Side-chain swaps in a minibinder against a DUF6966 domain-containing protein

The starting design is a 63-residue minibinder that lays two helices against its target, a DUF6966 domain-containing protein. All structures and binding outcomes here are computed, and none is measured.

Target sequence: MKNEIKITVINIISTLSSNDEIAWANAFEAAGTALDSHYHDSLLSLKRFYGGIGSFNDVVLHNNGIPLIAENNKLDALRHTLYEQLEKAMCEENL

Starting binder: NSDDDDTAGGPNSPAGRILRALAQQMMDELHRMAKNAKSDEEKLEVLQAMYDLRQFVKEVFGD

Folding the sequences together gives this model.
């Protein structure tokens, strides 16, 4: 599960960075780096990105205020994939 | 012990807390509408509303 999560996180970072969401890309970089050394802490950190108003779930990719349909569809798929991977990994780790 | 921001519309006031809760409810509904969008035109309209709401939240609450 760890390697699948790393791949999804890399794809999220790329999508966020190429669409000017640098602060969120940096947050995912930090949590992703911890996957090898602090796996449980990394899972918890990634899961917390999905909570509340203004969270990762609320990110809308845009060019100068105009939403990008294809990029948001890609991000939505990645968000859903990562959420499912985190649920499964946390269950396997008894978290 | 008067740390309460009594300015109308302040982020930590009772009105501000209600407004934040309403913004969360609106965002949740917009997410459902985006998932259920049947065309690119509808998807774009919903995404625009989500973007505008997020900008509003940042401006009002500093998020």
């Amino acid at each position: 599960m760890k390697n699948e999560i790393k791949i999804t996180v890399i794809n999220i970072i790329s999508t966020l960075s190429s669409n000017d969401e640098i602060a969120w890309a940096n947050a995912f970089e930090a949590a992703g780096t911890a996957l090898d050394s602090h796996y449980h802490d990394s899972l918890l950190s990634l899961k917390r990105f999905y909570g509340g108003i203004g969270s990762f779930n609320d990110v809308v990719l845009h060019n100068n205020g105009i939403p990008l349909i294809a990029e948001n569809n890609k991000l939505d798929a990645l968000r859903h994939t990562l959420y499912e991977q985190l649920e499964k990994a946390m269950c396997e780790e008894n978290l | 012990n008067s740390d309460d921001d009594d300015t109308a519309g302040g982020p930590n006031s009772p009105a501000g807390r209600i407004l934040r809760a309403l913004a969360q409810q609106m965002m949740d509904e917009l997410h459902r509408m985006a998932k259920n969008a049947k065309s690119d035109e509808e998807k774009l309209e919903v995404l625009q509303a989500m973007y505008d709401l997020r900008q509003f939240v940042k401006e009002v609450f500093g998020d």

On binder helix 1, Gln24 and Met27 rest on target Ile53, while His31 hydrogen-bonds to target Asn57 and Asp58. Helix 2 sets Leu44, Leu47, Gln48 and Tyr51 along the target's stretch from Val60 to Asn72, and its Lys43 reaches target Asn73 and Asp76. Each variant is made from the parent, the best design so far. Swapped residues always belong to the binder.

1. Glutamate goes in place of Gln48, arginine in place of Met50 and phenylalanine in place of Arg54. Gln48 contacts target Gly65 and Pro67, Met50 grazes target Val60, and Arg54 brushes target Trp24, Asp58 and Val59. The variant scores far below the parent. It has no reliable pose, so contacts cannot show which swap is responsible.

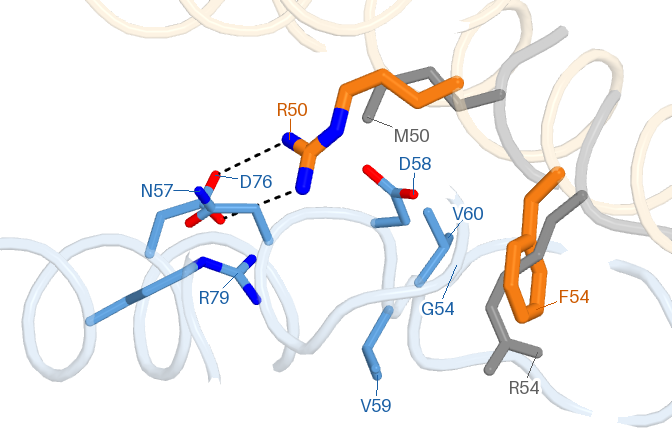
Arginine in place of Met50 and phenylalanine in place of Arg54, with old side chains gray, new ones orange and target residues, including Asp58, Val59 and Val60, blue. Each close-up shows one of several predicted models, with close polar atoms joined by dashes; the discussion ignores those that don't recur across predictions.

2. Lysine goes in place of Glu45 on helix 2, and valine in place of the terminal Asp63. Neither old residue steadily touches the target. This variant outperforms the parent in silico and replaces it. Val63 grazes target Ile53 and Gly54, binder Arg20 settles against that isoleucine, and Lys45 finds no partner. A nonpolar tail may suit this loop, or the reduced negative charge may help.

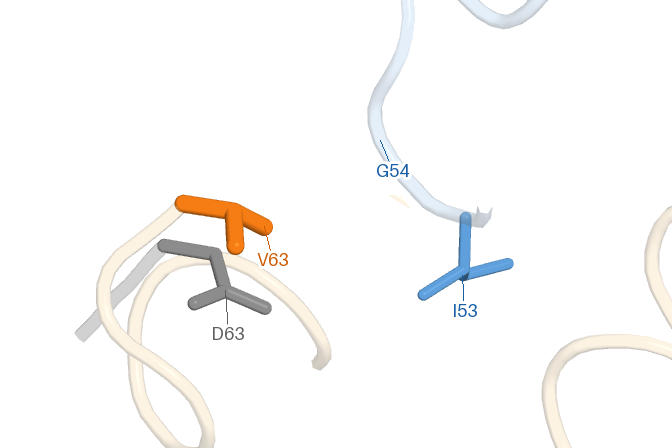
Valine in place of Asp63, beside target Ile53 and Gly54.

3. Helix 2 takes threonine in place of Leu47 and tryptophan in place of Val57. Leu47 nestles among target Pro67, Ile69 and Asn72, while Val57 meets target Ile53. The calculation strongly disfavors the pair and cannot place the binder with confidence. Threonine may underfill the leucine's site, and tryptophan may crowd the target loop.

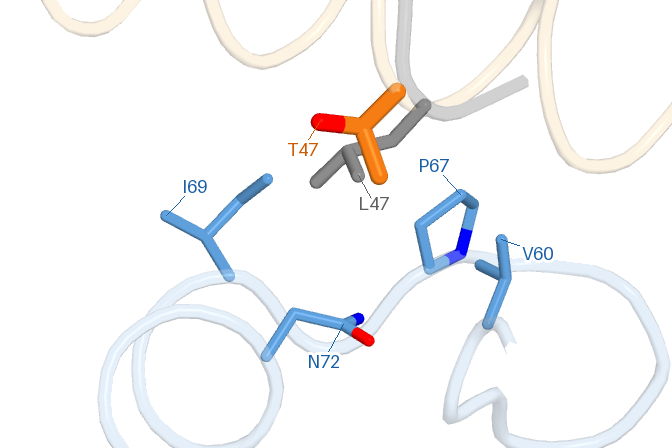
Threonine in place of Leu47, with target Pro67, Ile69 and Asn72.

4. The swaps are glycine in place of Ala23, serine in place of Leu47 and isoleucine in place of Arg54. Ala23 touches target Ile53, Leu47 covers the target's Pro67 patch, and Arg54 in this parent forms a salt bridge with target Glu21. The result falls far below the parent, without a dependable pose. A looser helix, lost nonpolar packing and a broken charge pair are all plausible causes.

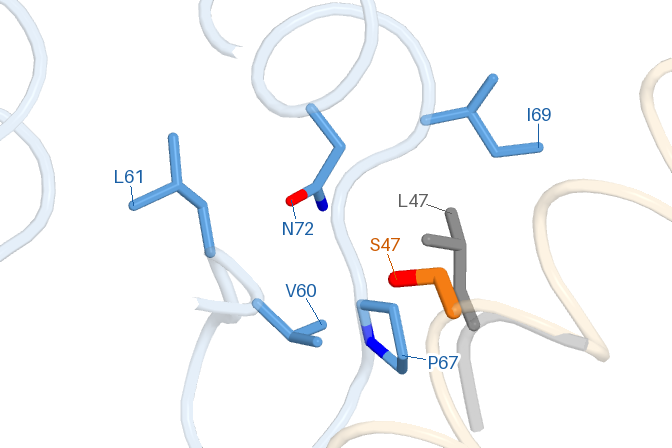
Serine in place of Leu47, overlaid on the parent's pose near target Pro67, Ile69 and Asn72.

5. This variant has lysine in place of Met50, which lies against target Val60, and alanine in place of Glu59, which has no steady partner. It scores about level with the parent, which stays. Lys50 keeps the Val60 contact, leans on target Asp58 and hydrogen-bonds to the backbone of target Asn57, though near the like charge of target Arg79. Binder His31 loses its hold on that same asparagine and aspartate, so gains and losses may cancel.

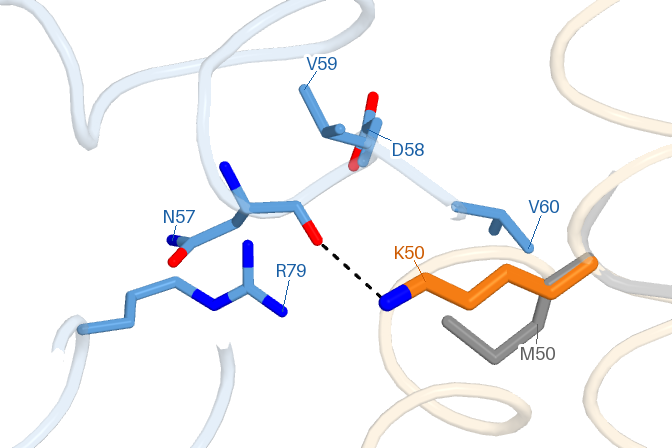
Lysine in place of Met50, with target Asn57, Asp58, Val60 and Arg79.

6. Alanine goes in place of Asp3 in the opening loop, and glutamate in place of Gln25 on helix 1. Neither position engages the target. The calculation shows no real preference, and the parent is kept. The new residues also stay clear, while small rearrangements cost binder Lys43 its salt bridge to target Asp76, suggesting that this bridge is dispensable.

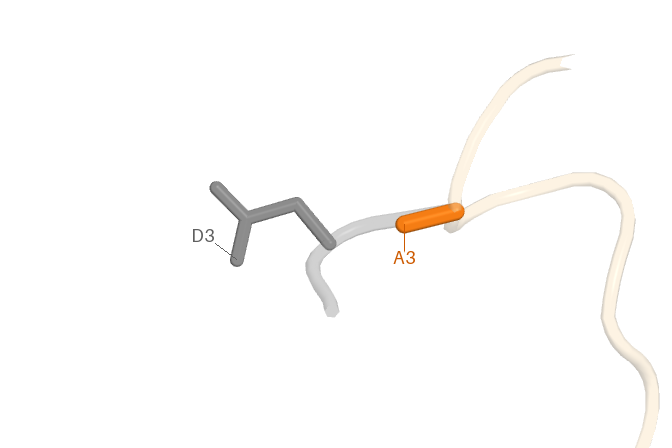
Alanine in place of Asp3, with the parent overlaid on the new pose and no target residue near enough to draw.

7. Early in helix 2, phenylalanine goes in place of Asp40 and tyrosine in place of Leu44. Both old residues touch target Ile69, and Leu44 also meets target Pro67. The variant underperforms badly in silico. No trustworthy pose emerges, perhaps because two aromatic rings are too bulky for this patch.

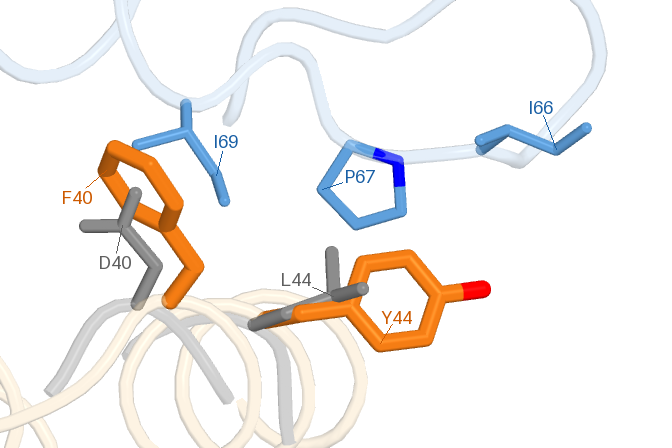
Tyrosine in place of Leu44 and phenylalanine in place of Asp40, near target Ile66, Pro67 and Ile69.

8. Tyrosines go in place of Gln24 and Met27, both on target Ile53, and methionine in place of Arg54, the partner of target Glu21. The combination scores far below the parent. Both rings still reach target Ile53, but Gln24's hydrogen bond to its backbone is gone, and Met54 only skims target Asp58 and Val60. Added bulk apparently cannot make up for the missing hydrogen bond and salt bridge.

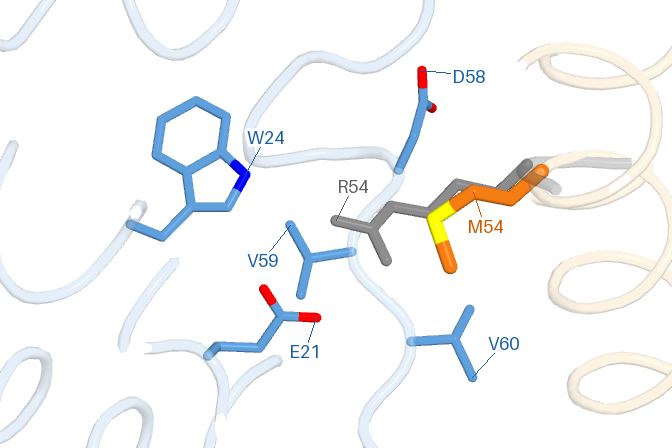
Methionine in place of Arg54, with target Glu21, Asp58, Val59 and Val60.

9. Helix 1 takes glutamine in place of Leu22 and alanine in place of Met26, neither in steady contact with the target. The computed outcome is essentially unchanged, and the parent stays. The new side chains make no contacts either, which probably explains the tolerance.

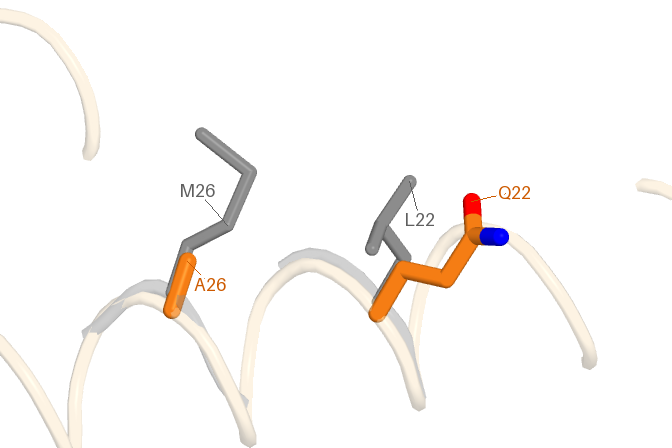
Glutamine in place of Leu22 and alanine in place of Met26, with no target residue near enough to draw.

10. Leucine goes in place of Lys43, tyrosine in place of Leu47 and glutamate in place of Arg54. Lys43 and Arg54 pair with target Asp76 and Glu21, respectively, and Leu47 sits on the target's Pro67 patch. The variant is heavily disfavored by the calculation. Tyr47 keeps the packing and adds hydrogen bonds to target Asn72, Asn73 and Asp76, yet both salt bridges vanish, as do hydrogen bonds from binder His31 and Gln48. These losses seem to outweigh the gains, and Glu54 may be repelled by nearby target acids.

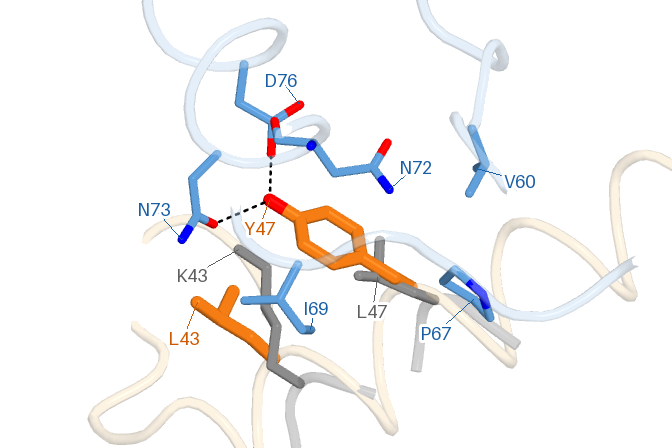
Tyrosine in place of Leu47 and leucine in place of Lys43, with target Ile69, Asn72, Asn73 and Asp76.

11. The swaps are isoleucine in place of Leu47, on target Pro67, Ile69 and Asn72, and glutamine in place of Tyr51, which spans target Val60, His62 and Gly65. The variant scores far below the parent, and its placement is uncertain. Glutamine lacks the ring's broad face, and isoleucine branches closer to the backbone than leucine, so either could spoil the fit.

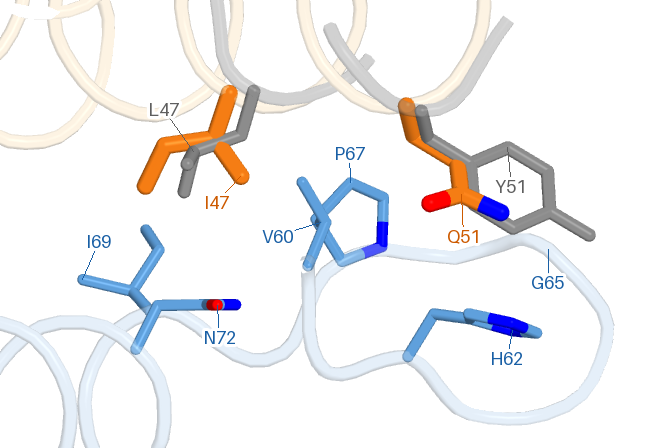
Isoleucine in place of Leu47 and glutamine in place of Tyr51, with target Val60, His62, Pro67 and Ile69.

12. Tryptophan goes in place of Ala23, tyrosine in place of His31 and valine in place of Leu47. Ala23 touches target Ile53, His31 bonds to target Asn57 and Asp58, and Leu47 lies on the target's Pro67 patch. In silico, the trio underperforms by a wide margin. With no credible pose, crowding along helix 1 and too short a reach at position 47 remain guesses.

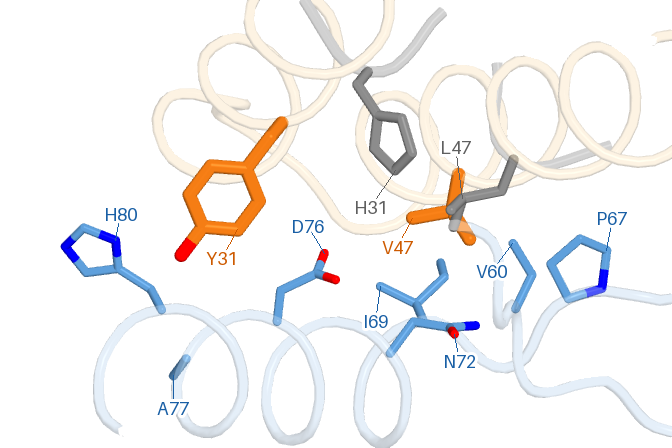
Valine in place of Leu47 and tyrosine in place of His31, with target Pro67, Ile69, Asp76 and His80.

13. This variant carries phenylalanine in place of Lys43, which bonds to target Asn73 and Asp76, and methionine in place of Leu44, which rests on target Pro67 and Ile69. It scores below the parent. Met44 keeps the leucine's partners, and Phe43 lies against target Ile69, Asn72 and Asn73, while binder Leu47 loses touch with that isoleucine. The ring gives up polar bonds and may intrude on its neighbor's packing.

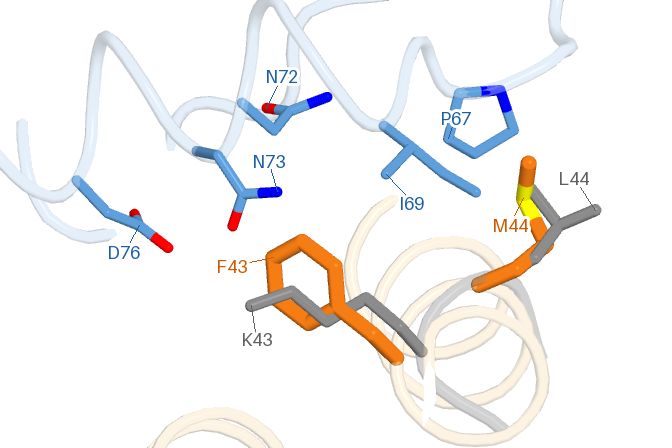
Phenylalanine in place of Lys43 and methionine in place of Leu44, with target Pro67, Ile69 and Asn73.

14. Arginine goes in place of His31, leucine in place of Lys43 and aspartate in place of Leu47. The old residues engage the target around Asn57, Asn73 and Pro67, respectively. The calculation strongly disfavors this set and yields no reliable pose. Burying a carboxylate against proline and isoleucine is probably costly, though the other swaps may contribute.

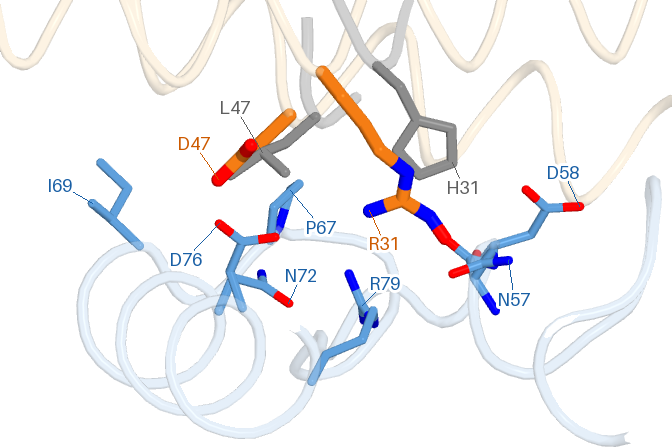
Arginine in place of His31 and aspartate in place of Leu47, with target Asn57, Asp58, Pro67 and Ile69.

15. Alanine goes in place of Met26, leucine in place of Ala34 and lysine in place of Met50. Only Met50 has a steady partner, target Val60. The variant is favored by the calculation and becomes the parent. Lys50 again bonds to the backbone of target Asn57 and lies along target Asp58 and Val60. This time binder His31 keeps target Asn57, though it loses its bond to Asp58, and binder Arg20 and Met27 ease off target Ile53. Sharing the asparagine may explain the difference from variant 5. Ala26 and Leu34 make no steady target contact, so any contribution from them is presumably indirect.

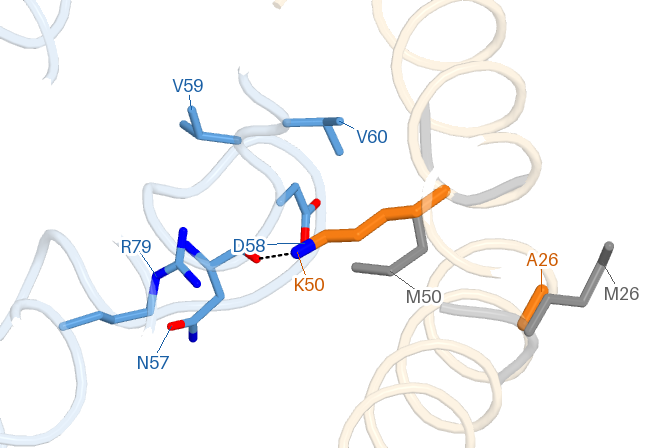
Lysine in place of Met50 and alanine in place of Met26, with target Asn57, Asp58, Val60 and Arg79.

16. The swaps are alanine in place of Thr7, lysine in place of Ile18 and aspartate in place of Val63. Only Val63 steadily touches the target, at Gly54. The variant underperforms the parent in silico. Asp63 loses that contact, although binder Arg20 and Met27 regain target Ile53. As in variant 2, a nonpolar tail seems preferable, but Lys18 could also disturb helix 1.

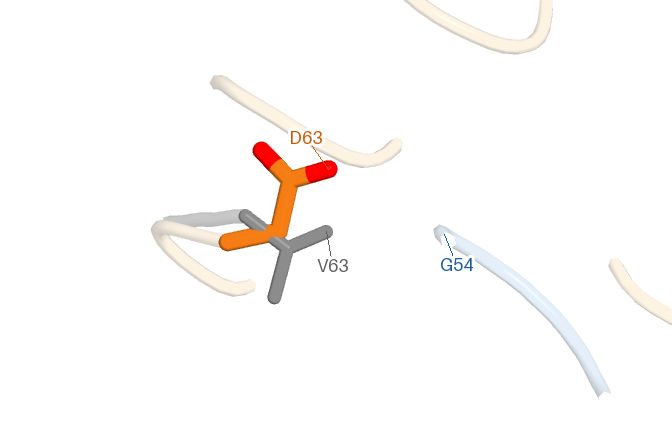
Aspartate in place of Val63, with target Gly54.

17. Alanines go in place of Arg20, which now just brushes target Ile53, and Leu44, which covers target Pro67 and Ile69. The pair scores below the parent. Ala20 has no steady contact and Ala44 scarcely reaches target Ile69, so lost nonpolar packing is a likely cause.

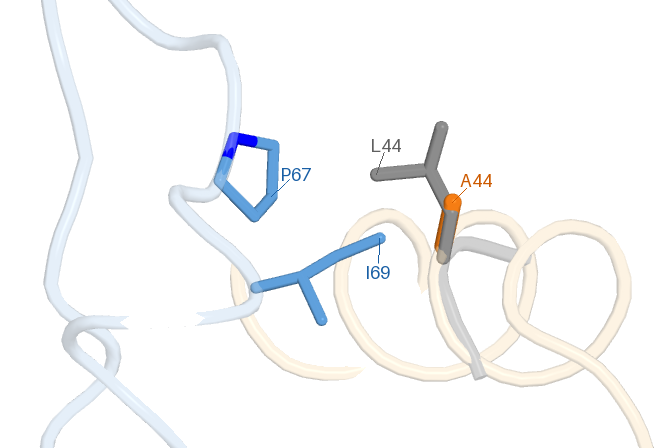
Alanine in place of Leu44, with target Pro67 and Ile69.

18. Serine goes in place of Gln48, aspartate in place of Lys50 and threonine in place of Tyr51. The old residues line the target from Asn57 to Pro67, with backbone hydrogen bonds at Asn57 and Gly65. This variant is sharply disfavored by the calculation, and no convincing pose forms. The shorter side chains may fail to reach, and Asp50 may repel target Asp58.

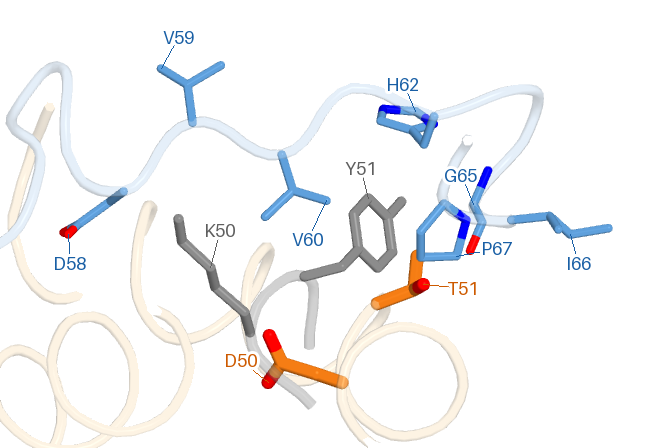
Aspartate in place of Lys50 and threonine in place of Tyr51, overlaid on the parent's pose near target Asp58, Val60 and His62.

19. Leucine goes in place of Gln48, which contacts target Gly65 and Pro67, and phenylalanine in place of Val63, on target Gly54. The variant scores on a par with the parent and is not adopted. Leu48 keeps target Pro67 but cannot make the glutamine's hydrogen bond, while Phe63 and binder Met27 gather on target Ile53. Extra packing may offset the lost bond, or that bond may matter little.

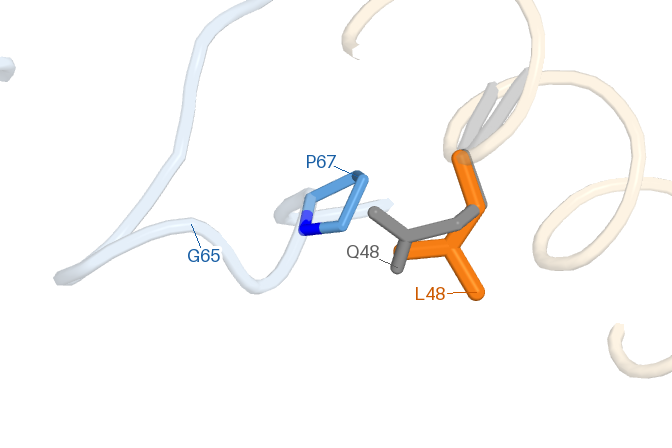
Leucine in place of Gln48, with target Gly65 and Pro67.

The best design is variant 15, which carries Lys45 and Val63 from variant 2 along with Ala26, Leu34 and Lys50. It scores far above the starting design, and its interface is predicted with confidence.

Final binder: NSDDDDTAGGPNSPAGRILRALAQQAMDELHRMLKNAKSDEEKLKVLQAKYDLRQFVKEVFGV

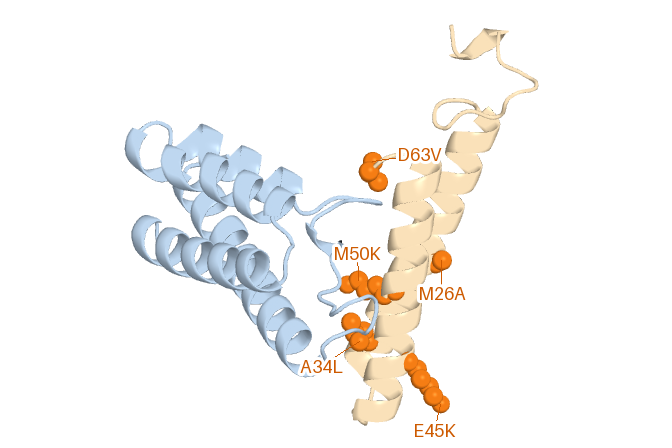
The final complex, with the target pale blue, the binder pale orange and side chains that differ from the start as orange spheres.

Against this target, the predictions favor a nonpolar core on binder helix 2: Leu44 and Leu47 on target Pro67 and Ile69, and the ring of Tyr51 across target Val60 and His62. Around it they favor long, positive side chains, with Lys43 toward target Asn73, Arg54 toward target Glu21 and, depending on the accompanying swaps, Lys50 toward target Asn57. Binder Gln24, His31 and Gln48 supply hydrogen bonds to the target backbone, although the last appears replaceable. Compact nonpolar residues at binder positions 23, 57 and 63 cover the target's Ile53 and Gly54 loop.

The predictions strongly disfavor every variant that replaces binder Leu47, Tyr51 or Arg54, though each such swap comes with others. They also argue against aromatic bulk at binder positions 40, 43 and 44, shortened side chains in the core and new acids facing the target. Binder positions away from the interface, such as 3, 22, 25, 26 and 59, appear more forgiving.